Side chains at the interface of a minibinder and a thioesterase

The starting design is a helical minibinder of 89 residues that lies across several strands and adjoining loops of its target, a PaaI family thioesterase from Gammaproteobacteria. Every structure and binding outcome here is a computational prediction, not a measured result.

Target sequence: MTSENFQYILDRSPLFQSLGLSVVTLSADRVCLAIAESCPTHGGAFGDMTLPGINGAVLCAALEAAIGLGGHAALGHTPAGVIELSVKLLRQVRHLPCYITTRLDRQAPGLTFVSAVLTNSRGTPCATASGIVVATRGATERGLPLD

Starting binder sequence: HSPSSPADRLRAAILRMQGRLYRANAEANGDSEQGRRITRIFNAAADGEELSDEEEAAMMRASQSLSDDLKRMSDEELDRVGERARALD

In silico complex, binder last:
């Protein structure tokens, strides 16, 4: 499977479609996701909220998706899971597109620390997140260095 | 009983890895008996066993303390704990 095919599959996944996410960059050391257009889940999750912007639950889910995907890529595309997520919501996202860009902060065998920043179309940070991503059974079972 | 669905298997694998990481850190700090005790709880949860209230609370505290400790480690400590957790598989 090529990198472009994997991005295509992600963009059509139920999660990405429900959040309005698409992949901009997907590499071993950097992930960038975008929310280019409004979608129904962005509105108020607590009834008929008419506030502009994307609700915080969607922002948290988008940040977790980016961090998990960043860890997955950094851990050799082994099935991986986020065991800790910390999110700071700093500013409403009123202007699309917005972007979520990851950074690999630290790496060790079977685990990685990933941070992410969500920026609006002007490049202003609107949310930040950090997380710890661990390899699952498959990565652990391959535990010896290949070289 | 091992979990049967793909989602259940992923959750079980994450729990087992957390247990191994906890044990590796506990050994590095001279708490090997506590490390083994907590790992058994994570493994029981991964196997789908019902935990007592005390066991659930212990696992929740252990998960939090593990995350806090991982954040504080030097790069060399993190490498040793990660490598040890892999060896404990």
């Amino acid at each position: 499977m090529t990198s472009e095919n994997f991005q295509y599959i992600l963009d059509r996944s139920p999660l990405f479609q429900s959040l309005g996410l698409s992949v901009v960059t997907l590499s071993a050391d950097r992930v960038c996701l975008a929310i280019a257009e409004s979608c129904p889940t962005h509105g108020g999750a607590f009834g008929d909220m008419t506030l502009p912007g994307i609700n915080g639950a969607v922002l948290c889910a988008a940040l977790e998706a980016a961090i998990g995907l960043g860890g997955h890529a950094a851990l050799g595309h082994t099935p991986a899971g986020v065991i800790e997520l910390s999110v700071k919501l700093l500013r409403q996202v009123r202007h699309l597109p917005c972007y979520i860009t990851t950074r690999l902060d630290r790496q060790a065998p079977g685990l990685t620390f990933v941070s992410a920043v969500l920026t609006n179309s002007r490049g202003t940070p609107c949310a930040t997140a950090s997380g710890i991503v661990v390899a699952t059974r498959g990565a652990t079972e391959r535990g010896l260095p290949l070289d | 009983h091992s979990p049967s669905s793909p989602a259940d298997r992923l959750r079980a694998a994450i729990l087992r890895m957390q247990g191994r990481l906890y044990r590796a850190n506990a050994e590095a700090n001279g708490d090997s008996e506590q490390g083994r005790r907590i790992t058994r709880i994570f493994n029981a949860a991964a196997d789908g066993e019902e935990l007592s209230d005390e066991e659930e609370a212990a696992m929740m505290r252990a998960s939090q303390s593990l995350s806090d400790d991982l954040k504080r480690m030097s790069d060399e400590e993190l490498d040793r704990v990660g490598e040890r957790a892999r060896a404990l598989d």

The binder's first helix sets Ala13, Ile14, Met17, Gln18 and Leu21 against a largely nonpolar target surface that includes Gly81, Ile83, Leu111, Val134 and Thr136. From its third helix, Ser67 and Lys71 reach target Glu84, while Leu70 rests on target Ile132. Target Arg106 hydrogen bonds to the binder backbone at Leu70, Met73 and Ser74. The binder's fourth helix meets the same arginine with Asp75 and Leu78, and touches target Pro109 with Arg86. Each design below makes one replacement in the parent sequence, meaning the best design up to that point.

The first design changes binder Ile14 to Tyr, where the isoleucine lies against target Gly81 and Thr136. Our model estimates that this greatly diminishes binding. It cannot place the variant reliably, so there are no new contacts to read. A likely reason is that the helix runs too close to the target backbone here to fit an aromatic ring.

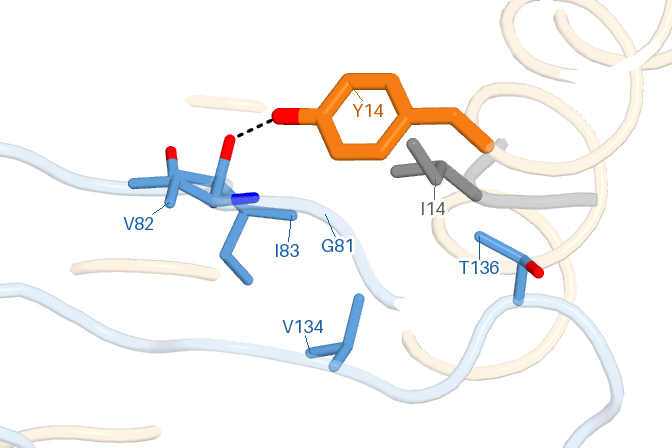
Ile14 to Tyr, with the old side chain in gray, the new one in orange, and target Gly81, Ile83, Val134 and Thr136 in blue. Only one of the repeated predictions is pictured each time, with dashes for its possible hydrogen bonds; only those that persist from model to model count as bonds in the text.

Ile14 to Val removes one carbon from that same binder side chain. The predicted association with the target seems to hold, and the parent sequence keeps isoleucine. Valine only grazes target Gly81, Ile83, Val134 and Thr136, which suggests that a compact nonpolar residue can serve even with a looser fit.

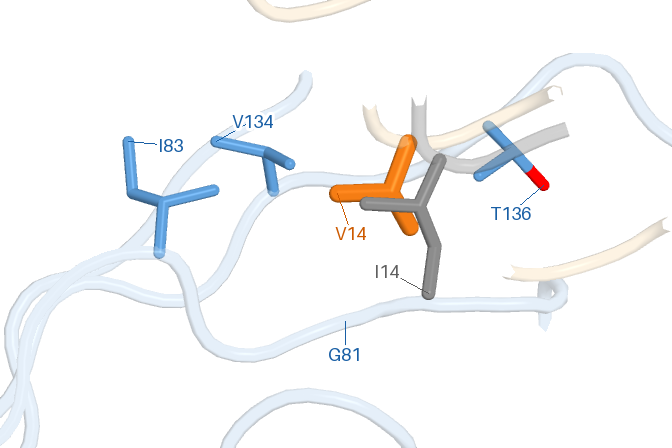
Ile14 to Val, beside target Gly81, Ile83, Val134 and Thr136.

Arg20 to Gln alters a residue of the binder's first helix that has no lasting contact with the target. Relative to the parent sequence, the computed association hardly changes, and arginine stays. Glutamine finds no partner either, so the charge appears to matter little in this design.

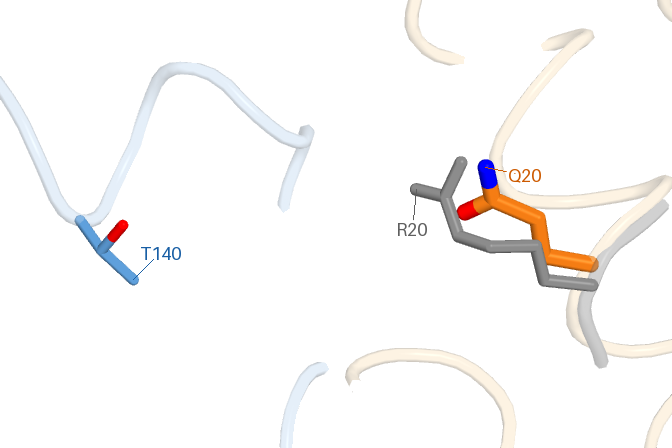
Arg20 to Gln, shown with target Thr140.

Gly82 to Phe puts a ring on the binder's fourth helix, where glycine just brushes target Pro109 and Leu111. In this variant, predicted recognition of the target is poorer than in the parent sequence. The ring reaches target Pro109, Gly110, Leu111 and Leu146, but the binder shifts, and its Ser74 and Leu78 lose contact with target Arg106. Making room for the ring may cost more than its contacts return.

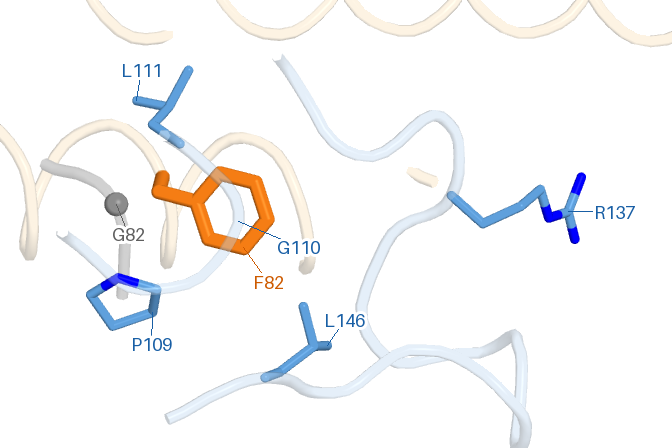
Gly82 to Phe, with target Pro109, Gly110, Leu111 and Leu146.

Gln18 to Leu swaps an amide for a hydrocarbon where the binder leans on target Ile83. Following this replacement, the target is expected to be bound worse than by the parent sequence. Leucine still meets target Ile83, while binder Met17 leaves target Gly110 and binder Arg86 comes near the like-charged target Arg137. Repulsion may contribute, though the contact at position 18 itself does not explain the loss.

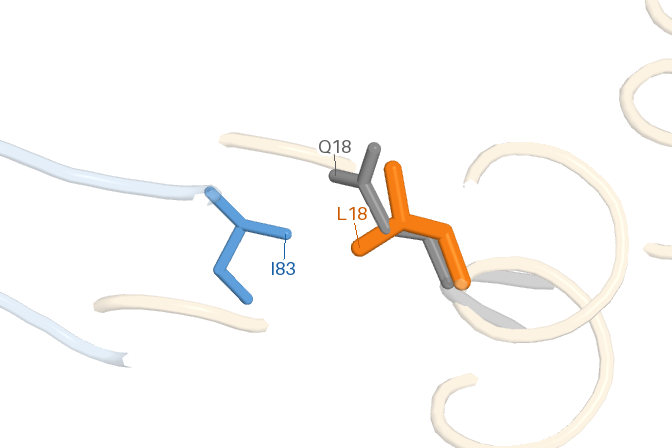
Gln18 to Leu, next to target Ile83.

Ser67 to Val removes the hydroxyl from a binder residue that hydrogen bonds to target Glu84. The prediction: a better binder. Valine now rests against that glutamate. Because glutamate has a nonpolar stem beneath its charge, covering it may be worth more than a hydrogen bond for which water competes. Val67 joins the parent sequence.

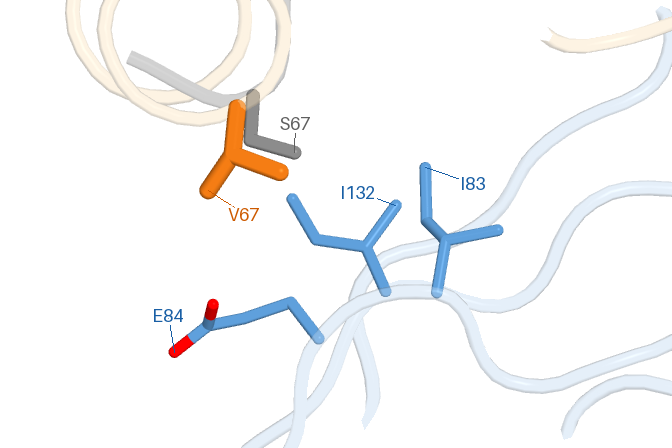
Ser67 to Val, with target Ile83, Glu84 and Ile132.

Gly82 to Thr returns to the binder glycine that skims target Pro109 and Leu111. Our model estimates about the same binding, so glycine remains. Threonine fits against target Ala108, Pro109 and Leu111, while binder Met17 loses target Gly110 and binder Leu78 loses target Leu111. The gains and losses plausibly cancel.

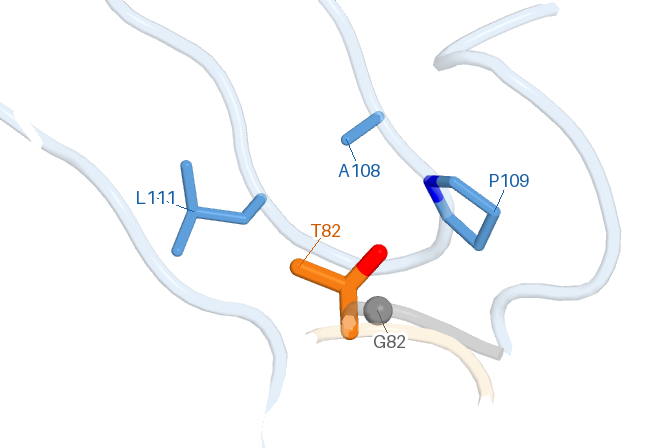
Gly82 to Thr, beside target Ala108, Pro109 and Leu111.

Ser63 to Lys adds a positive charge to the binder's third helix, at a serine with no consistent target contact. With it, the modelled association seems to improve, and Lys63 is carried forward. Lysine makes no consistent contact either, so the contacts leave this gain unexplained. Its greater preference for helices is one possible cause.

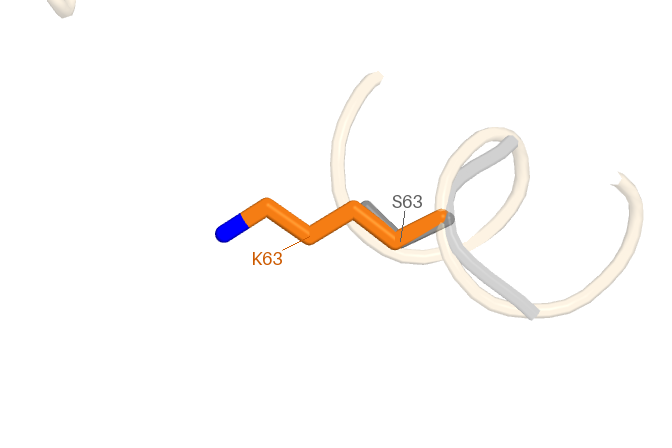
Ser63 to Lys, with no target residue near enough to draw.

Asp89 to Ile changes the binder's last residue, which in the parent sequence lies against target Arg137 and forms a salt bridge with it. Relative to that sequence, the replacement weakens the predicted association. Isoleucine makes only glancing contact with target Arg137 and Gly138, and binder Leu10 loses target Pro79. The missing charge pair is the simplest explanation.

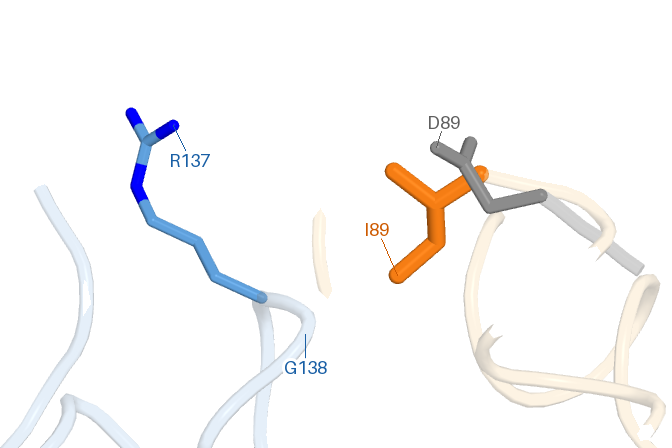
Asp89 to Ile, near target Arg137 and Gly138.

Ala13 to Gly removes the methyl group from a binder residue that touches target Thr136. In this variant, computed recognition is improved over the parent sequence, which now takes on Gly13. Glycine scarcely reaches the threonine, but binder Arg20 gains a hydrogen bond to that residue's backbone, and the backbone of binder Leu70 regains its bond to target Arg106. Glycine usually destabilizes a helix, yet here the freed space may let the binder settle more closely.

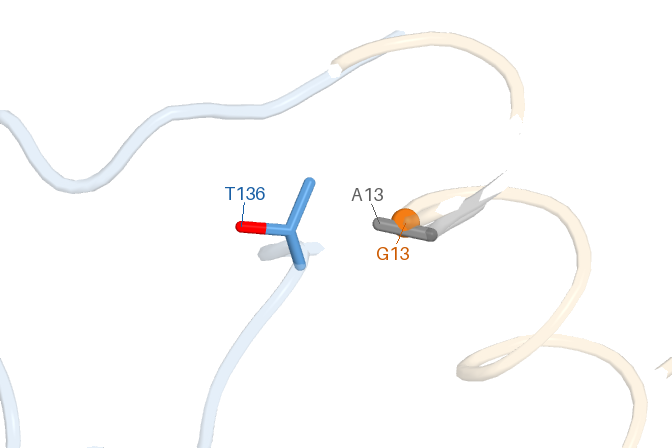
Ala13 to Gly, opposite target Thr136.

Leu70 to Ile moves the branch point of a binder residue that contacts target Leu111 and Ile132 and bonds through its backbone to target Arg106. After this replacement, the target is predicted to be bound worse than by the parent sequence. Of those partners isoleucine keeps only Ile132, and new contacts by binder Leu10, Lys71 and Leu78 evidently do not compensate. The two residues are the same size, so shape is the likely cause.

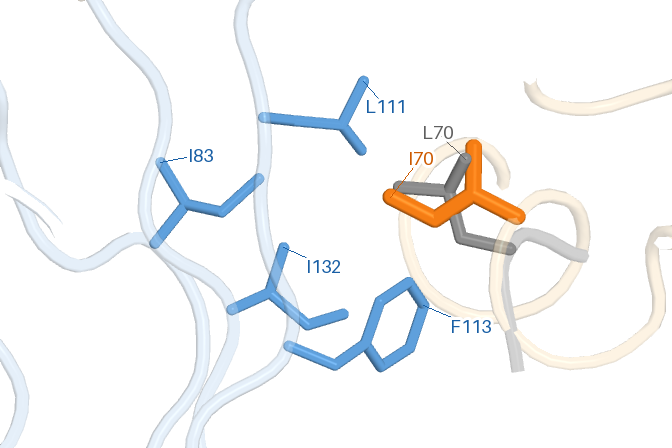
Leu70 to Ile, among target Ile83, Leu111, Phe113 and Ile132.

Arg86 to Lys keeps the positive charge on a binder residue that now sits against target Gly138. The prediction: essentially no change in binding, and arginine stays. Lysine makes the same contact, and binder Glu83 picks up target Pro109. Arginine's particular head group seems unnecessary here.

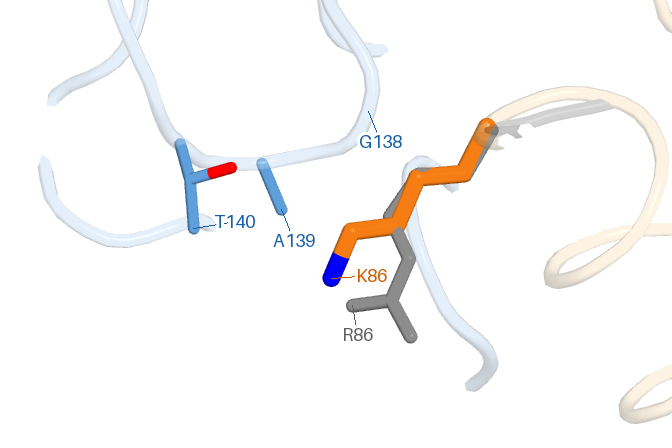
Arg86 to Lys, along target Gly138, Ala139 and Thr140.

Asp75 to Asn neutralizes the binder's side of a salt bridge with target Arg106. Our model estimates that binding is little changed, and the parent sequence retains aspartate. Asparagine hydrogen bonds to the same arginine, suggesting that a well-placed oxygen is enough without a full charge.

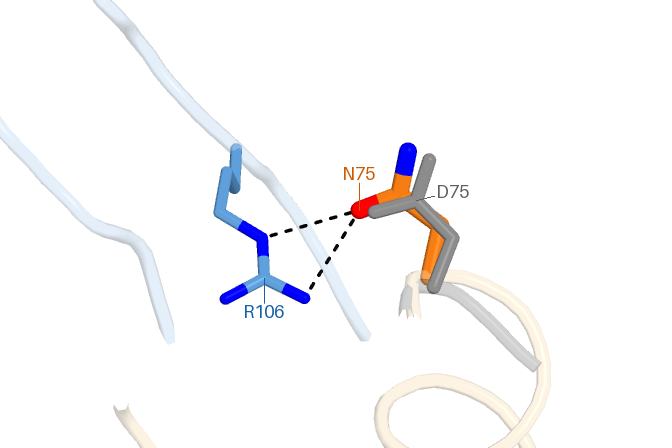
Asp75 to Asn, facing target Arg106.

Gly82 to Ser adds a small polar side chain where the binder lightly touches target Pro109 and Leu111. The predicted association seems to deteriorate. Serine contacts target Pro109 and hydrogen bonds to its backbone, while binder Met17 loses target Gly110. Threonine is larger and gives up that same contact without penalty, so neither size nor that loss accounts for the result. A new hydrogen bond does not guarantee a gain.

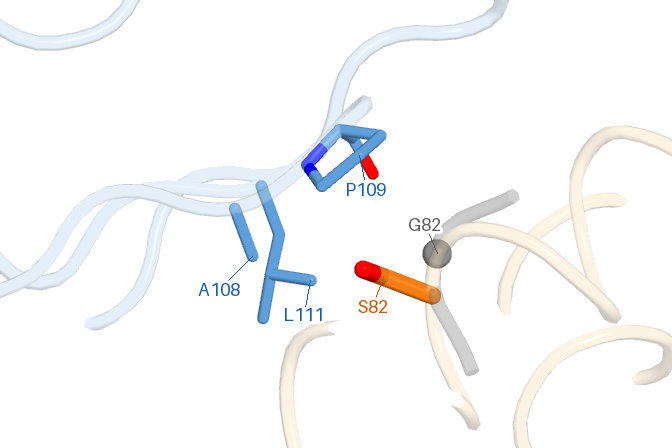
Gly82 to Ser, beside target Ala108, Pro109 and Leu111.

Met17 to Val shortens a binder side chain that spans target Gly110, Val134 and Ala135. Relative to the parent sequence, the modelled association is about unaltered, and methionine is kept. Valine meets target Val134 and Thr136, as binder Ile14 loses both of them along with target Ala80. These neighbors on the helix seem able to share the covering of one patch.

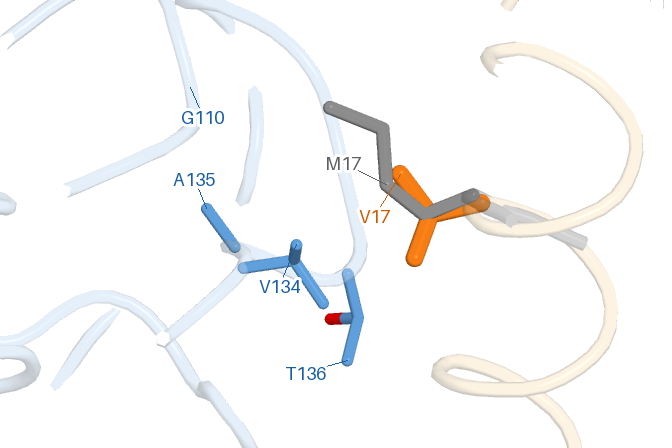
Met17 to Val, with target Gly110, Val134, Ala135 and Thr136.

Arg86 to Met removes the charge from the binder residue lying on target Gly138. Predicted recognition is roughly equal to that of the parent sequence, which stays as it is. Methionine rests on target Pro109 and Gly110 and makes a backbone hydrogen bond to target Arg137, as does binder Leu88. Meanwhile binder Arg20 loses its bond to target Thr136 and nears the positive target Arg137, which may offset those gains.

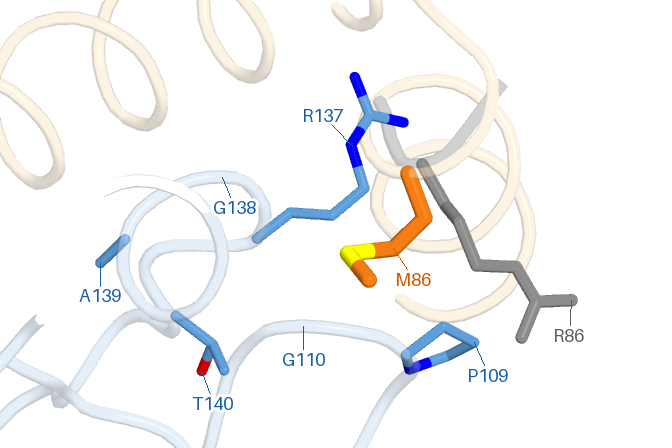
Arg86 to Met, with target Pro109, Gly110, Arg137 and Gly138.

Ile14 to Gln places an amide where the binder's isoleucine now covers target Ala80, Gly81, Val134 and Thr136. Following this replacement, the target is expected to be bound less well than by the parent sequence. Glutamine instead touches target Ile83 and hydrogen bonds to the backbone of target Val82, and binder Arg20 loses its bond to target Thr136. Taken with tyrosine and valine, this suggests a site suited to compact nonpolar residues.

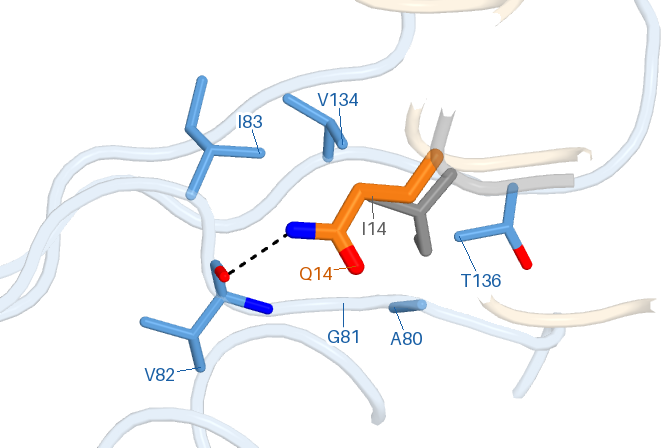
Ile14 to Gln, among target Ala80, Gly81, Val82, Ile83, Val134 and Thr136.

Leu78 to Trp enlarges a binder residue seated against target Arg106, Ala108 and Phe113. The prediction: a far worse binder. The model finds no dependable arrangement for the complex. The indole ring probably cannot fit the space that leucine fills, and may push the fourth helix off the target strands.

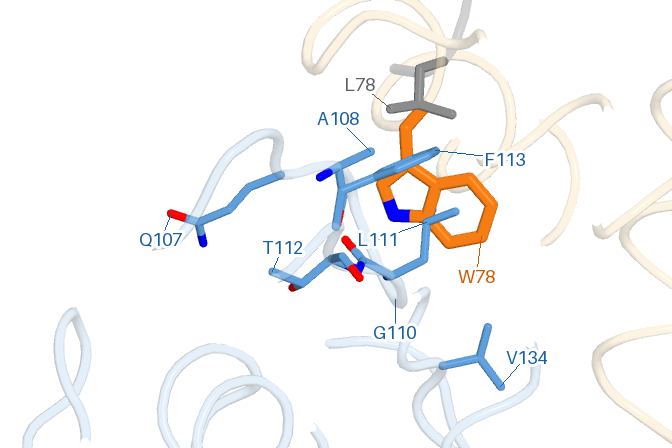
Leu78 to Trp, laid onto the pose of the parent sequence, with target Ala108, Leu111, Phe113 and Val134.

Lys71 to Leu takes the charge from a binder residue that lies along target Glu84 and forms a salt bridge with it. Our model estimates that this diminishes binding. Leucine turns to target Phe113 and Ile132, and binder Leu70 loses its backbone bond to target Arg106. The added nonpolar contact apparently does not repay these polar losses.

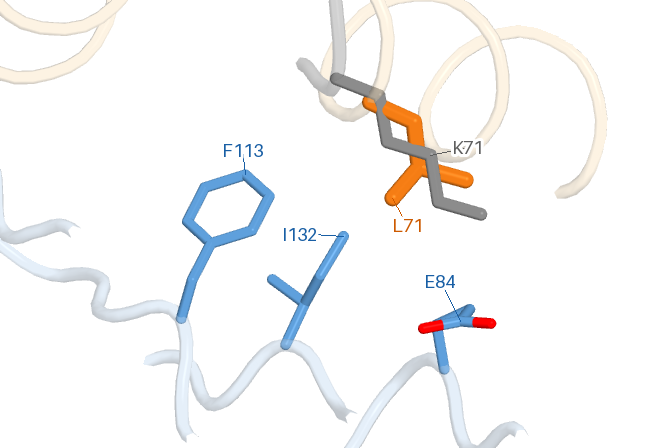
Lys71 to Leu, with target Glu84, Phe113 and Ile132.

The best design overall carries Ser67 to Val, Ser63 to Lys and Ala13 to Gly. It is predicted to bind far better than the starting design, and its interface is modelled with confidence.

Final binder sequence: HSPSSPADRLRAGILRMQGRLYRANAEANGDSEQGRRITRIFNAAADGEELSDEEEAAMMRAKQSLVDDLKRMSDEELDRVGERARALD

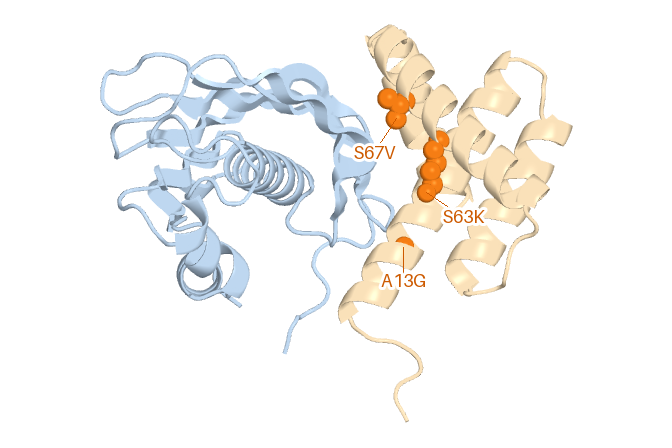
The whole final complex, with the target in pale blue, the binder in pale orange and the side chains that differ from the start as orange spheres.

Against this target, the predictions favor nonpolar side chains of moderate size over the strands. Binder Ile14 and Met17 cover the patch around target Gly81 and Val134, and either alone can become valine. Binder Leu70 sits on target Leu111 and Ile132, and binder Leu78 on target Ala108 and Phe113. The replacements to avoid in this core are large rings at 14 and 78, glutamine at 14 and isoleucine at 70.

Around the core, the predictions favor keeping partners for the target's charges. Target Glu84 is best served by binder Lys71 with Val67 alongside, and target Arg106 by the binder backbone at 70, 73 and 74 together with aspartate or asparagine at 75. On the binder, aspartate is preferred to isoleucine at 89, although its salt bridge is not a steady feature of the final interface, and glutamine is preferred to leucine at 18.

The predictions also favor glycine at binder position 13, facing target Thr136, and lysine at 63, the latter for reasons the contacts do not show. Binder position 82 accepts glycine or threonine but does less well with serine or phenylalanine, while 86 tolerates arginine, lysine or methionine. An extra contact is best judged together with whatever it displaces elsewhere in the interface.